Target, the FimD/PapC C-terminal domain-containing protein of an unclassified Pseudomonas (possibly one domain of it): MPRRGAVVKASFAASRSEKALLNVRLKDGKQPPFGTPITNEKGASAGVVGQAGQVLLSVGEGKVYQMKWGEKAEQSCRIELDVSKALLVDGYRVADAVCK

Starting antibody Fv: VH: QVQLVQSGGEVKKPGASVKVSCKASGYTFTDYSISWVRQAPGQGLEWMGWIDSNDGRTNYEQKFQGRVTMTTDTSTGTAYMELRSLTSDDTAVYYCARADLEFYGGKPTITMGVWGQGTTVTVSS VL: DIQLTQSPDSLAVSLGERATINCKSSQSLYDKDLGKNRLAWYQQKPGQPPKLLIYWASTLASGVPDRFSGSGSGTDFTLTISSLQAEDVAVYYCQQRDDLHFTFGGGTKVDIK

Predicted structure:
């Protein structure tokens, strides 16, 4: 009974996820194409490019995300994201990002 | 309704510390960062830093690094700002403020939309 | 570090006349993705905390009268009160945010002449 906190800690650690609201630009300064899927380091879906380069991103343990909108090398890029430096508002980490 | 209510005014001597509280209500405290902003008499607004109410991470303006400590108590929804080694230059009204999202063309920007009433800290010998 | 410089420090304007407040940024605040500038304006009446007036340099916040307008781009910005009312006596601040910091201008006090 007195050590119930250990069970709570394990449950807490297993269930957390974060959301980021990004303004994404490509290396040349252009917006990524609307509808471009974004995947995390494990290849799982983490978000999609919305209007004007906005991305609602599910933030996982890794910092690297992939965007791909074609088969050519220049039609893909990577985002490195460190949400610890992004301000928290309404449950979102809000930041700008460059996809390189 | 979203509200930030601050602790009452304080008078301190040089060298002392002050800890100002900011009680939040009407929203999910752990979904927002809290900024602290001060205003010396007859002067402009000076941003001091923010604290992430979810995980306690802080970002302090360089001028205050080493003298300020910001904390939260998520069980009560309260943010705290402690300023140490006070001098007469620290006499000011101290505000807590919560960030809000404002949208234009589907893009968010961050503003300081919700403010506490202010806490006057007077530092005098 | 981005610095914001406001001018004038104070001005007195007759009721119904136009008040013009300037803010200059040490770096461009232009957001190429939006074609807009990351600048906000706040009003602070005596004894009250600041209140948001304008964001994205020119977009009025909810409930703000349309006699307030913002303009400018890059490094030079202007807040205009087209017809000054008694309740507009306040100090006005411009403000910018990068991902890490908020920066306020020094303020412009507006009084009735």
């Amino acid at each position: 009974m007195p050590r119930r906190g250990a069970v709570v800690k394990a449950s807490f650690a297993a269930s957390r996820s974060e959301k980021a609201l990004l303004n994404v630009r490509l290396k040349d300064g252009k917006q990524p194409p609307f509808g471009t899927p974004i995947t995390n380091e494990k290849g799982a879906s983490a978000g999609v490019v919305g209007q004007a380069g906005q991305v609602l991103l599910s933030v996982g343990e890794g910092k690297v995300y992939q965007m791909k909108w074609g088969e050519k090398a220049e039609q893909s890029c990577r985002i490195e994201l460190d949400v610890s430096k992004a301000l928290l508002v309404d449950g979102y980490r809000v930041a700008d990002a460059v996809c390189k | 309704q979203v509200q930030l209510v601050q602790s009452g005014g304080e008078v301190k001597k040089p060298g002392a510390s002050v800890k100002v509280s900011c009680k939040a209500s009407g929203y999910t405290f752990t979904d927002y960062s809290i900024s602290w902003v001060r205003q010396a008499p007859g002067q402009g607004l000076e941003w001091m830093g923010w604290i992430d109410s979810n995980d306690g991470r802080t970002n302090y303006e360089q001028k205050f690094q080493g003298r300020v400590t910001m904390t939260t108590d998520t069980s009560t929804g309260t943010a705290y700002m402690e300023l140490r080694s006070l001098t007469s230059d620290d006499t000011a009204v101290y505000y807590c403020a919560r960030a809000d999202l404002e949208f234009y063309g589907g893009k968010p920007t961050i503003t300081m939309g919700v403010w506490g009433q202010g806490t006057t800290v007077t530092v005098s010998s | 570090d981005i610095q914001l410089t406001q001018s004038p420090d104070s001005l007195a304007v007759s009721l119904g006349e136009r008040a013009t407040i300037n803010c200059k940024s040490s770096q461009s605040l232009y957001d190429k993705d939006l074609g807009k500038n990351r600048l906000a304006w706040y009003q602070q009446k005596p004894g009250q905390p600041p209140k948001l007036l304008i964001y994205w340099a020119s977009t009025l916040a909810s409930g703000v009268p349309d006699r307030f307008s913002g303009s400018g781009s890059g490094t030079d910005f202007t807040l205009t009160i087209s017809s000054l009312q008694a309740e507009d006596v306040a100090v006005y601040y411009c403000q910018q945010r990068d991902d890490l910091h908020f920066t306020f201008g020094g303020g412009t006090k507006v009084d009735i002449k």

The site comprised a nonpolar stretch of the target (Leu21, Leu87, Leu88, Val89 and Val94), bordered by charged residues including Arg25, Asp90, Arg93 and Asp96. Residues were numbered sequentially along each chain, not by an antibody convention. All structures and effects on binding were computed predictions, and none was measured. Each mutant was made from the best design so far, called the parent sequence.

The first mutant had phenylalanine in place of heavy-chain Pro108, a CDR-H3 residue that rested against target Leu21. Predicted affinity for the target improved, and the substitution was kept. The ring lay against target Leu21, Leu22, Asn23 and Val94, and a backbone hydrogen bond formed with Asn23. The larger side chain probably covered nonpolar surface that proline could not reach.

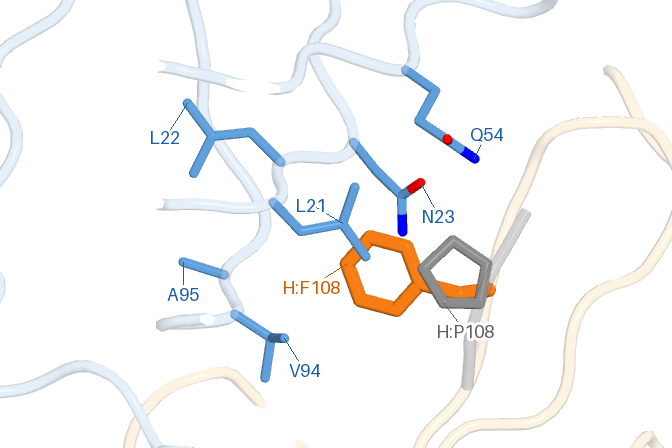
Phenylalanine (orange) in place of heavy-chain Pro108 (gray), with target Leu21, Leu22, Asn23 and Val94 (blue). Each close-up shows one of several predicted models, with close polar atoms joined by dashes; the text goes by what most predictions agree on, which may be fewer bonds.

In CDR-H2, tyrosine was put in place of heavy-chain Asp52, which touched target Leu88 and formed a salt bridge with Arg93, and serine in place of heavy-chain Arg57, which touched target Ser84. In terms of predicted binding, the pair made the binder far inferior to the parent sequence. The pose shifted, the tyrosine merely leaned on target Arg93, and the serine found no lasting partner. Loss of the salt bridge was a plausible cause, although neither substitution was tested alone.

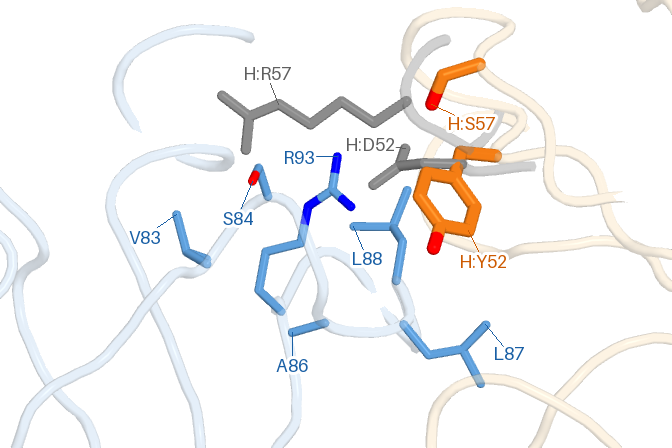
Tyrosine in place of heavy-chain Asp52 and serine in place of heavy-chain Arg57, with target Ser84, Leu88 and Arg93.

Threonine was tried in place of heavy-chain Ser33, a CDR-H1 residue that touched target Leu87 and hydrogen-bonded to the Leu88 backbone. Next to the parent sequence, this mutant was predicted to bind about equally well, and it was not kept. Contact with target Leu87 lapsed, but the hydrogen bonds survived, as might be expected of another small hydroxyl side chain.

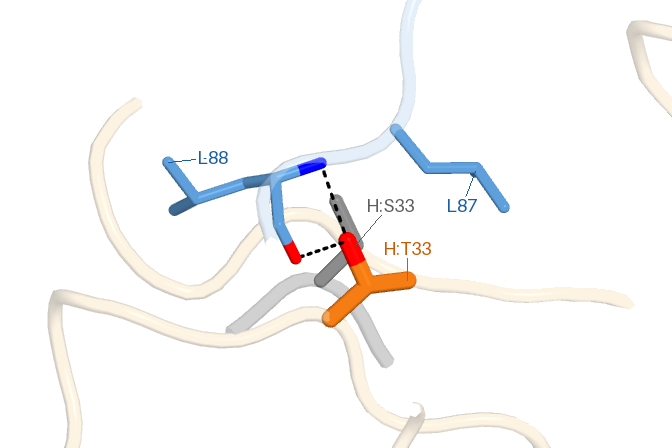
Threonine in place of heavy-chain Ser33, with target Leu87 and Leu88.

Another mutant had histidine in place of heavy-chain Asp52, the partner of target Arg93, and phenylalanine in place of heavy-chain Leu101, which lay against target Val89. Relative to the parent sequence, these weakened the modelled association. The histidine hydrogen-bonded to target Arg93 and the Ala86 backbone, and the phenylalanine spread over target Leu21, Val89, Asp90 and Val94. These gains perhaps failed to repay the loss of the salt bridge and of the hydrogen bond from heavy-chain Tyr32 to target Asp90.

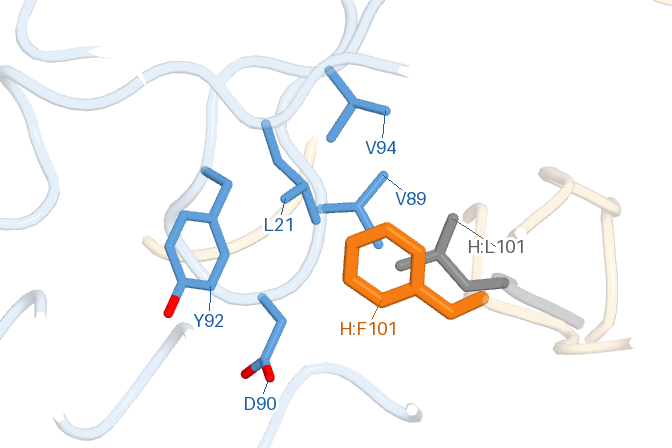
Phenylalanine in place of heavy-chain Leu101, with target Leu21, Val89, Asp90 and Val94.

Leucine was placed in CDR-H3 in place of heavy-chain Ala99, which only grazed target Leu87 and Val89. Predicted affinity was maintained, and the parent sequence stood. The leucine reached target Leu87, but heavy-chain Ser33 lost its contact with that residue, so one contact may simply have replaced another.

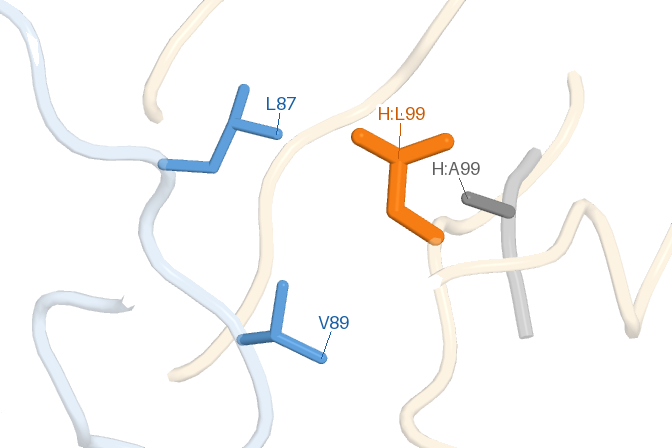
Leucine in place of heavy-chain Ala99, with target Leu87 and Val89.

Asparagine in place of heavy-chain Asp31 was combined with tyrosine in place of heavy-chain Phe103. The aspartate made backbone hydrogen bonds with target Asp90 and Gly91, close to the like charge of Asp90, and the phenylalanine touched target Leu21. In computed binding, the mutant was on par with the parent sequence and was set aside. Asparagine kept the backbone bonds without the charge, while tyrosine only brushed target Leu21 and Gln54. Either both effects were small or they cancelled.

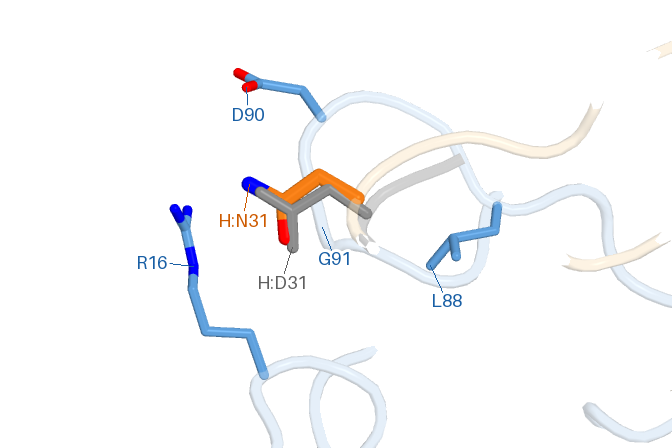
Asparagine in place of heavy-chain Asp31, with target Asp90 and Gly91.

The next mutant carried serine in place of heavy-chain Asp31, glutamine in place of heavy-chain Ser33 and asparagine in place of light-chain Asp99. The first two original residues bonded to the target backbone at Asp90, Gly91 and Leu88, and the third hardly met target Lys85. Next to the parent sequence, the mutant was predicted to bind worse. Bonds between the backbones persisted, but glutamine lost the side-chain bond to target Leu88 and the contact with Leu87, and serine no longer lay against target Gly91. The asparagine stayed peripheral. Glutamine may have been too long for its position, though its effect was not isolated.

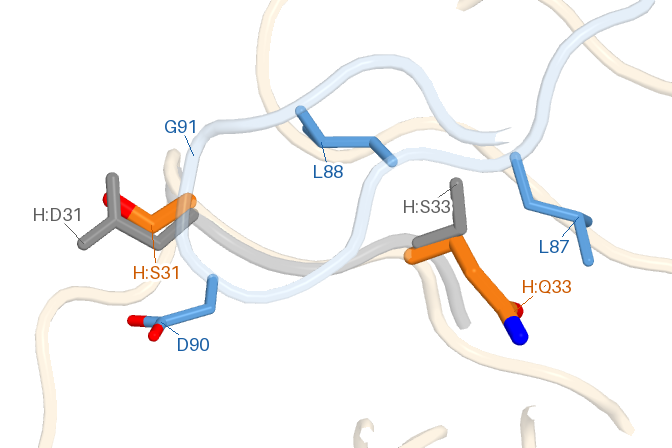
Serine in place of heavy-chain Asp31 and glutamine in place of heavy-chain Ser33, with target Leu87, Leu88, Asp90 and Gly91.

In CDR-L1, tyrosine was tried in place of light-chain Asp33, which touched target Gln31. Relative to the parent sequence, it did not appreciably alter the predicted association and was not retained. The residue now met target Val98 and formed a backbone hydrogen bond with Arg25. Heavy-chain Lys107, however, came near that arginine, and repulsion may have offset the gain.

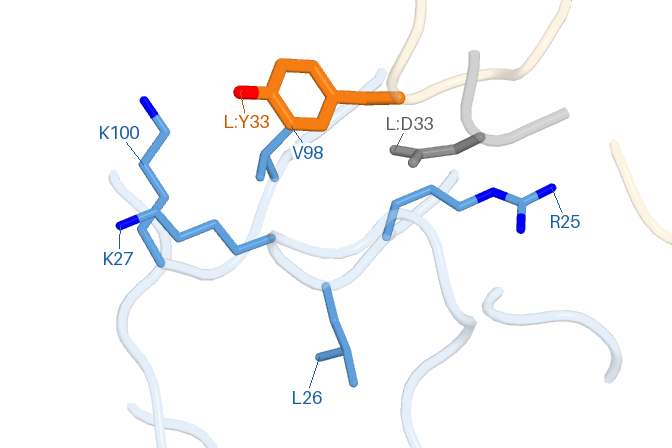
Tyrosine in place of light-chain Asp33, with target Arg25, Lys27 and Val98, the old binder being laid onto the new pose.

Asparagine in place of heavy-chain Asp31 was then joined by proline in place of both heavy-chain Ser33 and Leu101. The original residues lined the target from Leu87 to Gly91. Predicted affinity worsened greatly, and no reliable binding arrangement emerged. Because the asparagine had been tolerated earlier, the prolines were the likelier cause. Proline lacks an amide hydrogen and restricts the backbone, which would poorly suit a position paired with the backbone of target Leu88.

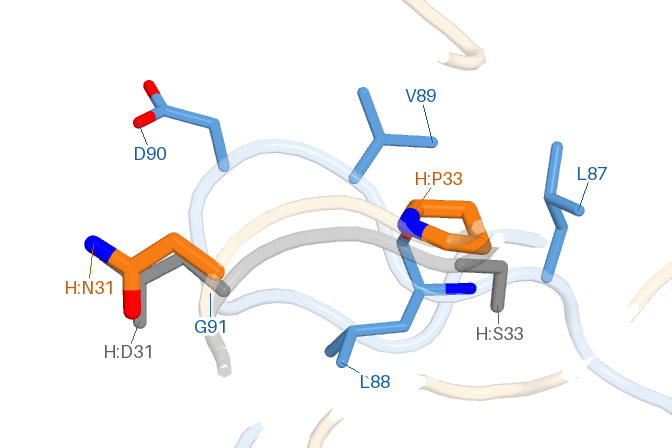
Asparagine in place of heavy-chain Asp31 and proline in place of heavy-chain Ser33, laid onto the parent pose, with target Leu87 to Gly91.

A further mutant had glutamine in place of heavy-chain Phe103, tyrosine in place of light-chain Asp33 and asparagine in place of light-chain Leu100. The original residues touched target Leu21, Gln31 and Lys85, respectively. In terms of predicted binding, it was superior to the parent sequence, and all three substitutions were carried forward. The tyrosine lay against target Arg25, Lys27 and Val98, with a backbone bond to Arg25. The asparagine, in CDR-L3, hydrogen-bonded to the target Lys85 backbone and touched Leu87, while the glutamine only skimmed target Gln54. Tyrosine alone had made no clear difference, so the gain probably needed at least one of the others, perhaps the asparagine with its new bond.

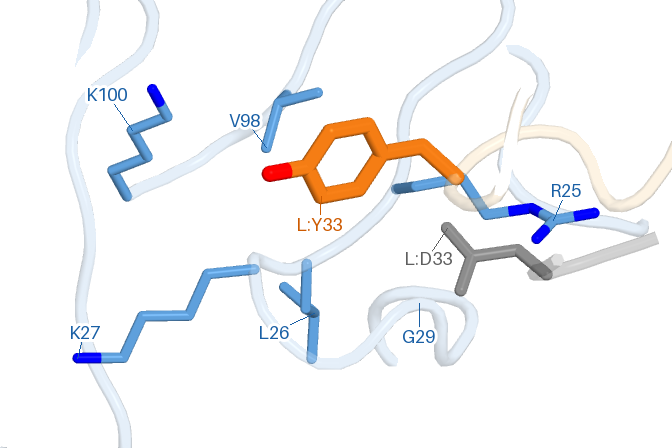
Tyrosine in place of light-chain Asp33, with target Arg25, Lys27, Gly29 and Val98, the old binder being laid onto the new pose.

Threonine in place of heavy-chain Ser33 and leucine in place of heavy-chain Ala99 were next tried together. In this background the serine bonded to the target Leu88 backbone, and the alanine grazed target Leu88 and Val89. Next to the parent sequence, the mutant was predicted to bind better, and it became the new parent. Threonine preserved the hydrogen bonds and leucine reached target Leu87, much as each had done singly to no clear benefit. Since the serine had already lost contact with target Leu87, the leucine may now have been a net addition, but the effects of pairing and background could not be separated.

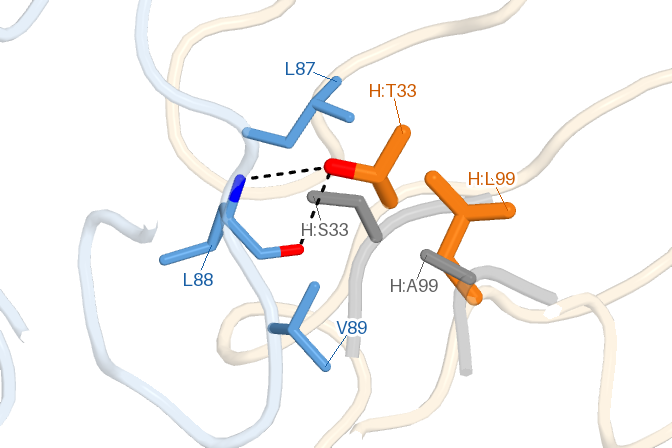
Threonine in place of heavy-chain Ser33 and leucine in place of heavy-chain Ala99, with target Leu87, Leu88 and Val89.

Glycine was put in place of both heavy-chain Asp31 and Leu99, with aspartate in place of light-chain Tyr33. These residues had contacted, in turn, target Asp90 and Gly91, target Leu87, and target Arg25, Lys27 and Val98. Relative to the parent sequence, the substitutions greatly weakened the predicted association, and the binder could not be placed with confidence. Earlier designs had tolerated the light-chain aspartate, so the glycines, which remove side chains and loosen loops, may have mattered more.

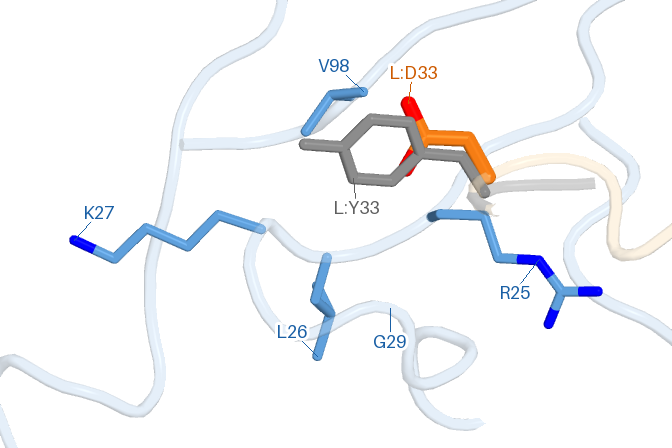
Aspartate in place of light-chain Tyr33, laid onto the parent pose, with target Arg25, Lys27 and Val98.

Leucine in place of heavy-chain Tyr32 was paired with asparagine in place of heavy-chain Asp55. The tyrosine lay against target Val89 and hydrogen-bonded to Asp90, and the aspartate formed a salt bridge with target Arg93. Predicted affinity worsened. Both new residues made only marginal contact, and a new salt bridge from heavy-chain Arg98 to target Asp90 apparently did not compensate. Either loss could have been responsible.

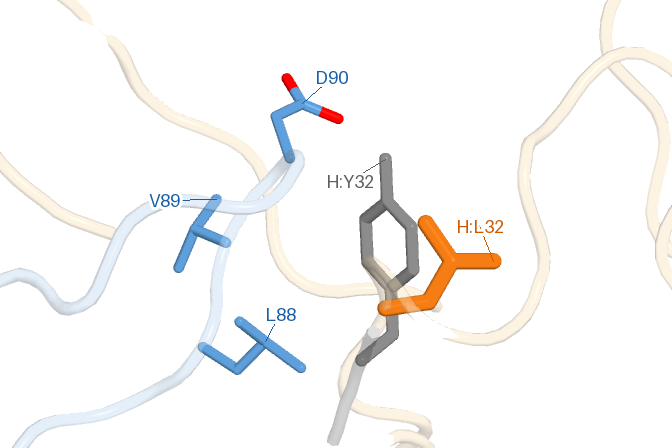
Leucine in place of heavy-chain Tyr32, with target Leu88, Val89 and Asp90.

Another mutant had glycine in place of heavy-chain Asn54, glutamate in place of heavy-chain Asp55 and serine in place of heavy-chain Gly106. The asparagine grazed target Leu88 and Arg93, the aspartate paired with Arg93, and the glycine made a backbone bond with target Gln54. In modelled binding, the mutant was inferior to the parent sequence. The salt bridge and backbone bond both remained, and serine added contact with target Gln51, so the contacts did not explain the decline.

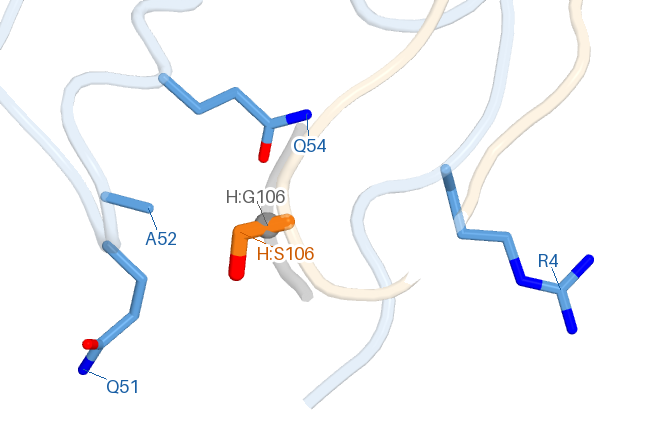
Serine in place of heavy-chain Gly106, with target Gln51, Ala52 and Gln54.

Serine was tried in place of heavy-chain Leu99, which touched target Leu87, together with aspartate in place of heavy-chain Leu101, which touched target Val89 and Val94. Next to the parent sequence, this mutant was predicted to bind far worse, and it adopted no dependable pose. Polar groups probably suited this nonpolar patch poorly, especially a carboxylate that would also sit near target Asp90.

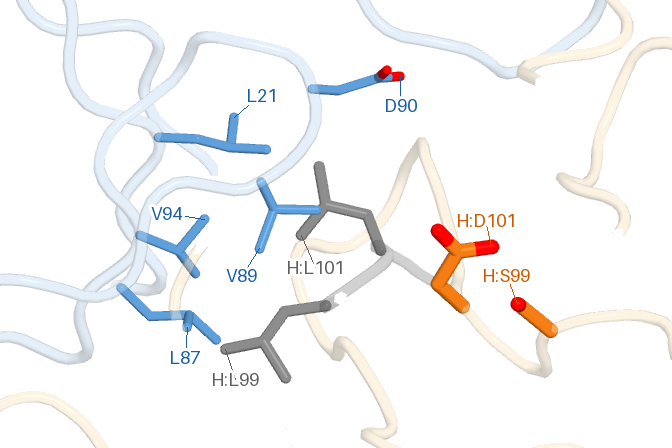
Aspartate in place of heavy-chain Leu101 and serine in place of heavy-chain Leu99, with target Leu87, Val89, Asp90 and Val94.

The best design overall carried heavy-chain Thr33, Leu99, Gln103 and Phe108 and light-chain Tyr33 and Asn100. It was predicted to bind far better than the starting Fv, with a confidently modelled interface.

Final sequence: VH: QVQLVQSGGEVKKPGASVKVSCKASGYTFTDYTISWVRQAPGQGLEWMGWIDSNDGRTNYEQKFQGRVTMTTDTSTGTAYMELRSLTSDDTAVYYCARLDLEQYGGKFTITMGVWGQGTTVTVSS VL: DIQLTQSPDSLAVSLGERATINCKSSQSLYDKYLGKNRLAWYQQKPGQPPKLLIYWASTLASGVPDRFSGSGSGTDFTLTISSLQAEDVAVYYCQQRDDNHFTFGGGTKVDIK

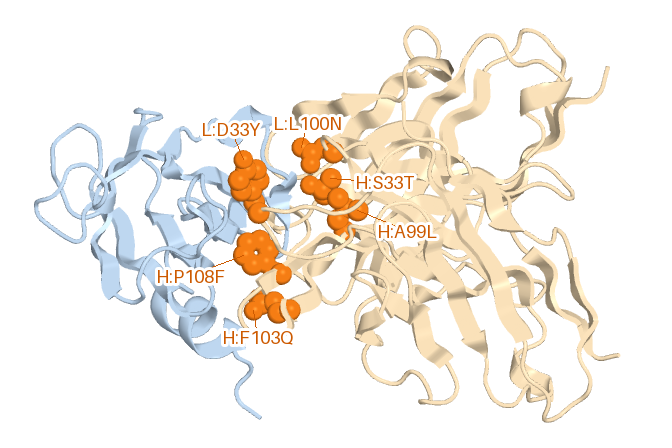
The final complex, with the target pale blue, the binder pale orange and side chains that differ from the start as orange spheres.

Taken together, the predictions favored nonpolar CDR-H3 side chains over target Leu21, Leu87, Val89 and Val94, supplied by heavy-chain Leu99, Leu101, Phe108 and Ile110. Of these, only Phe108 was shown to help on its own. They also favored backbone pairing of heavy-chain residues 31 and 33 with target Asp90, Gly91 and Leu88, with a small hydroxyl side chain at 33 and tyrosine at 32. Heavy-chain Asp52 and Asp55 were best left facing target Arg93. Light-chain Tyr33 near target Arg25 and light-chain Asn100 at the target Lys85 backbone were favored as part of a combination.

The predictions disfavored mutants that removed an acidic partner of target Arg93, put glutamine or proline at heavy-chain position 33, or brought glycine, proline or polar residues to heavy-chain positions 99 and 101, although each of these was tested only alongside other substitutions.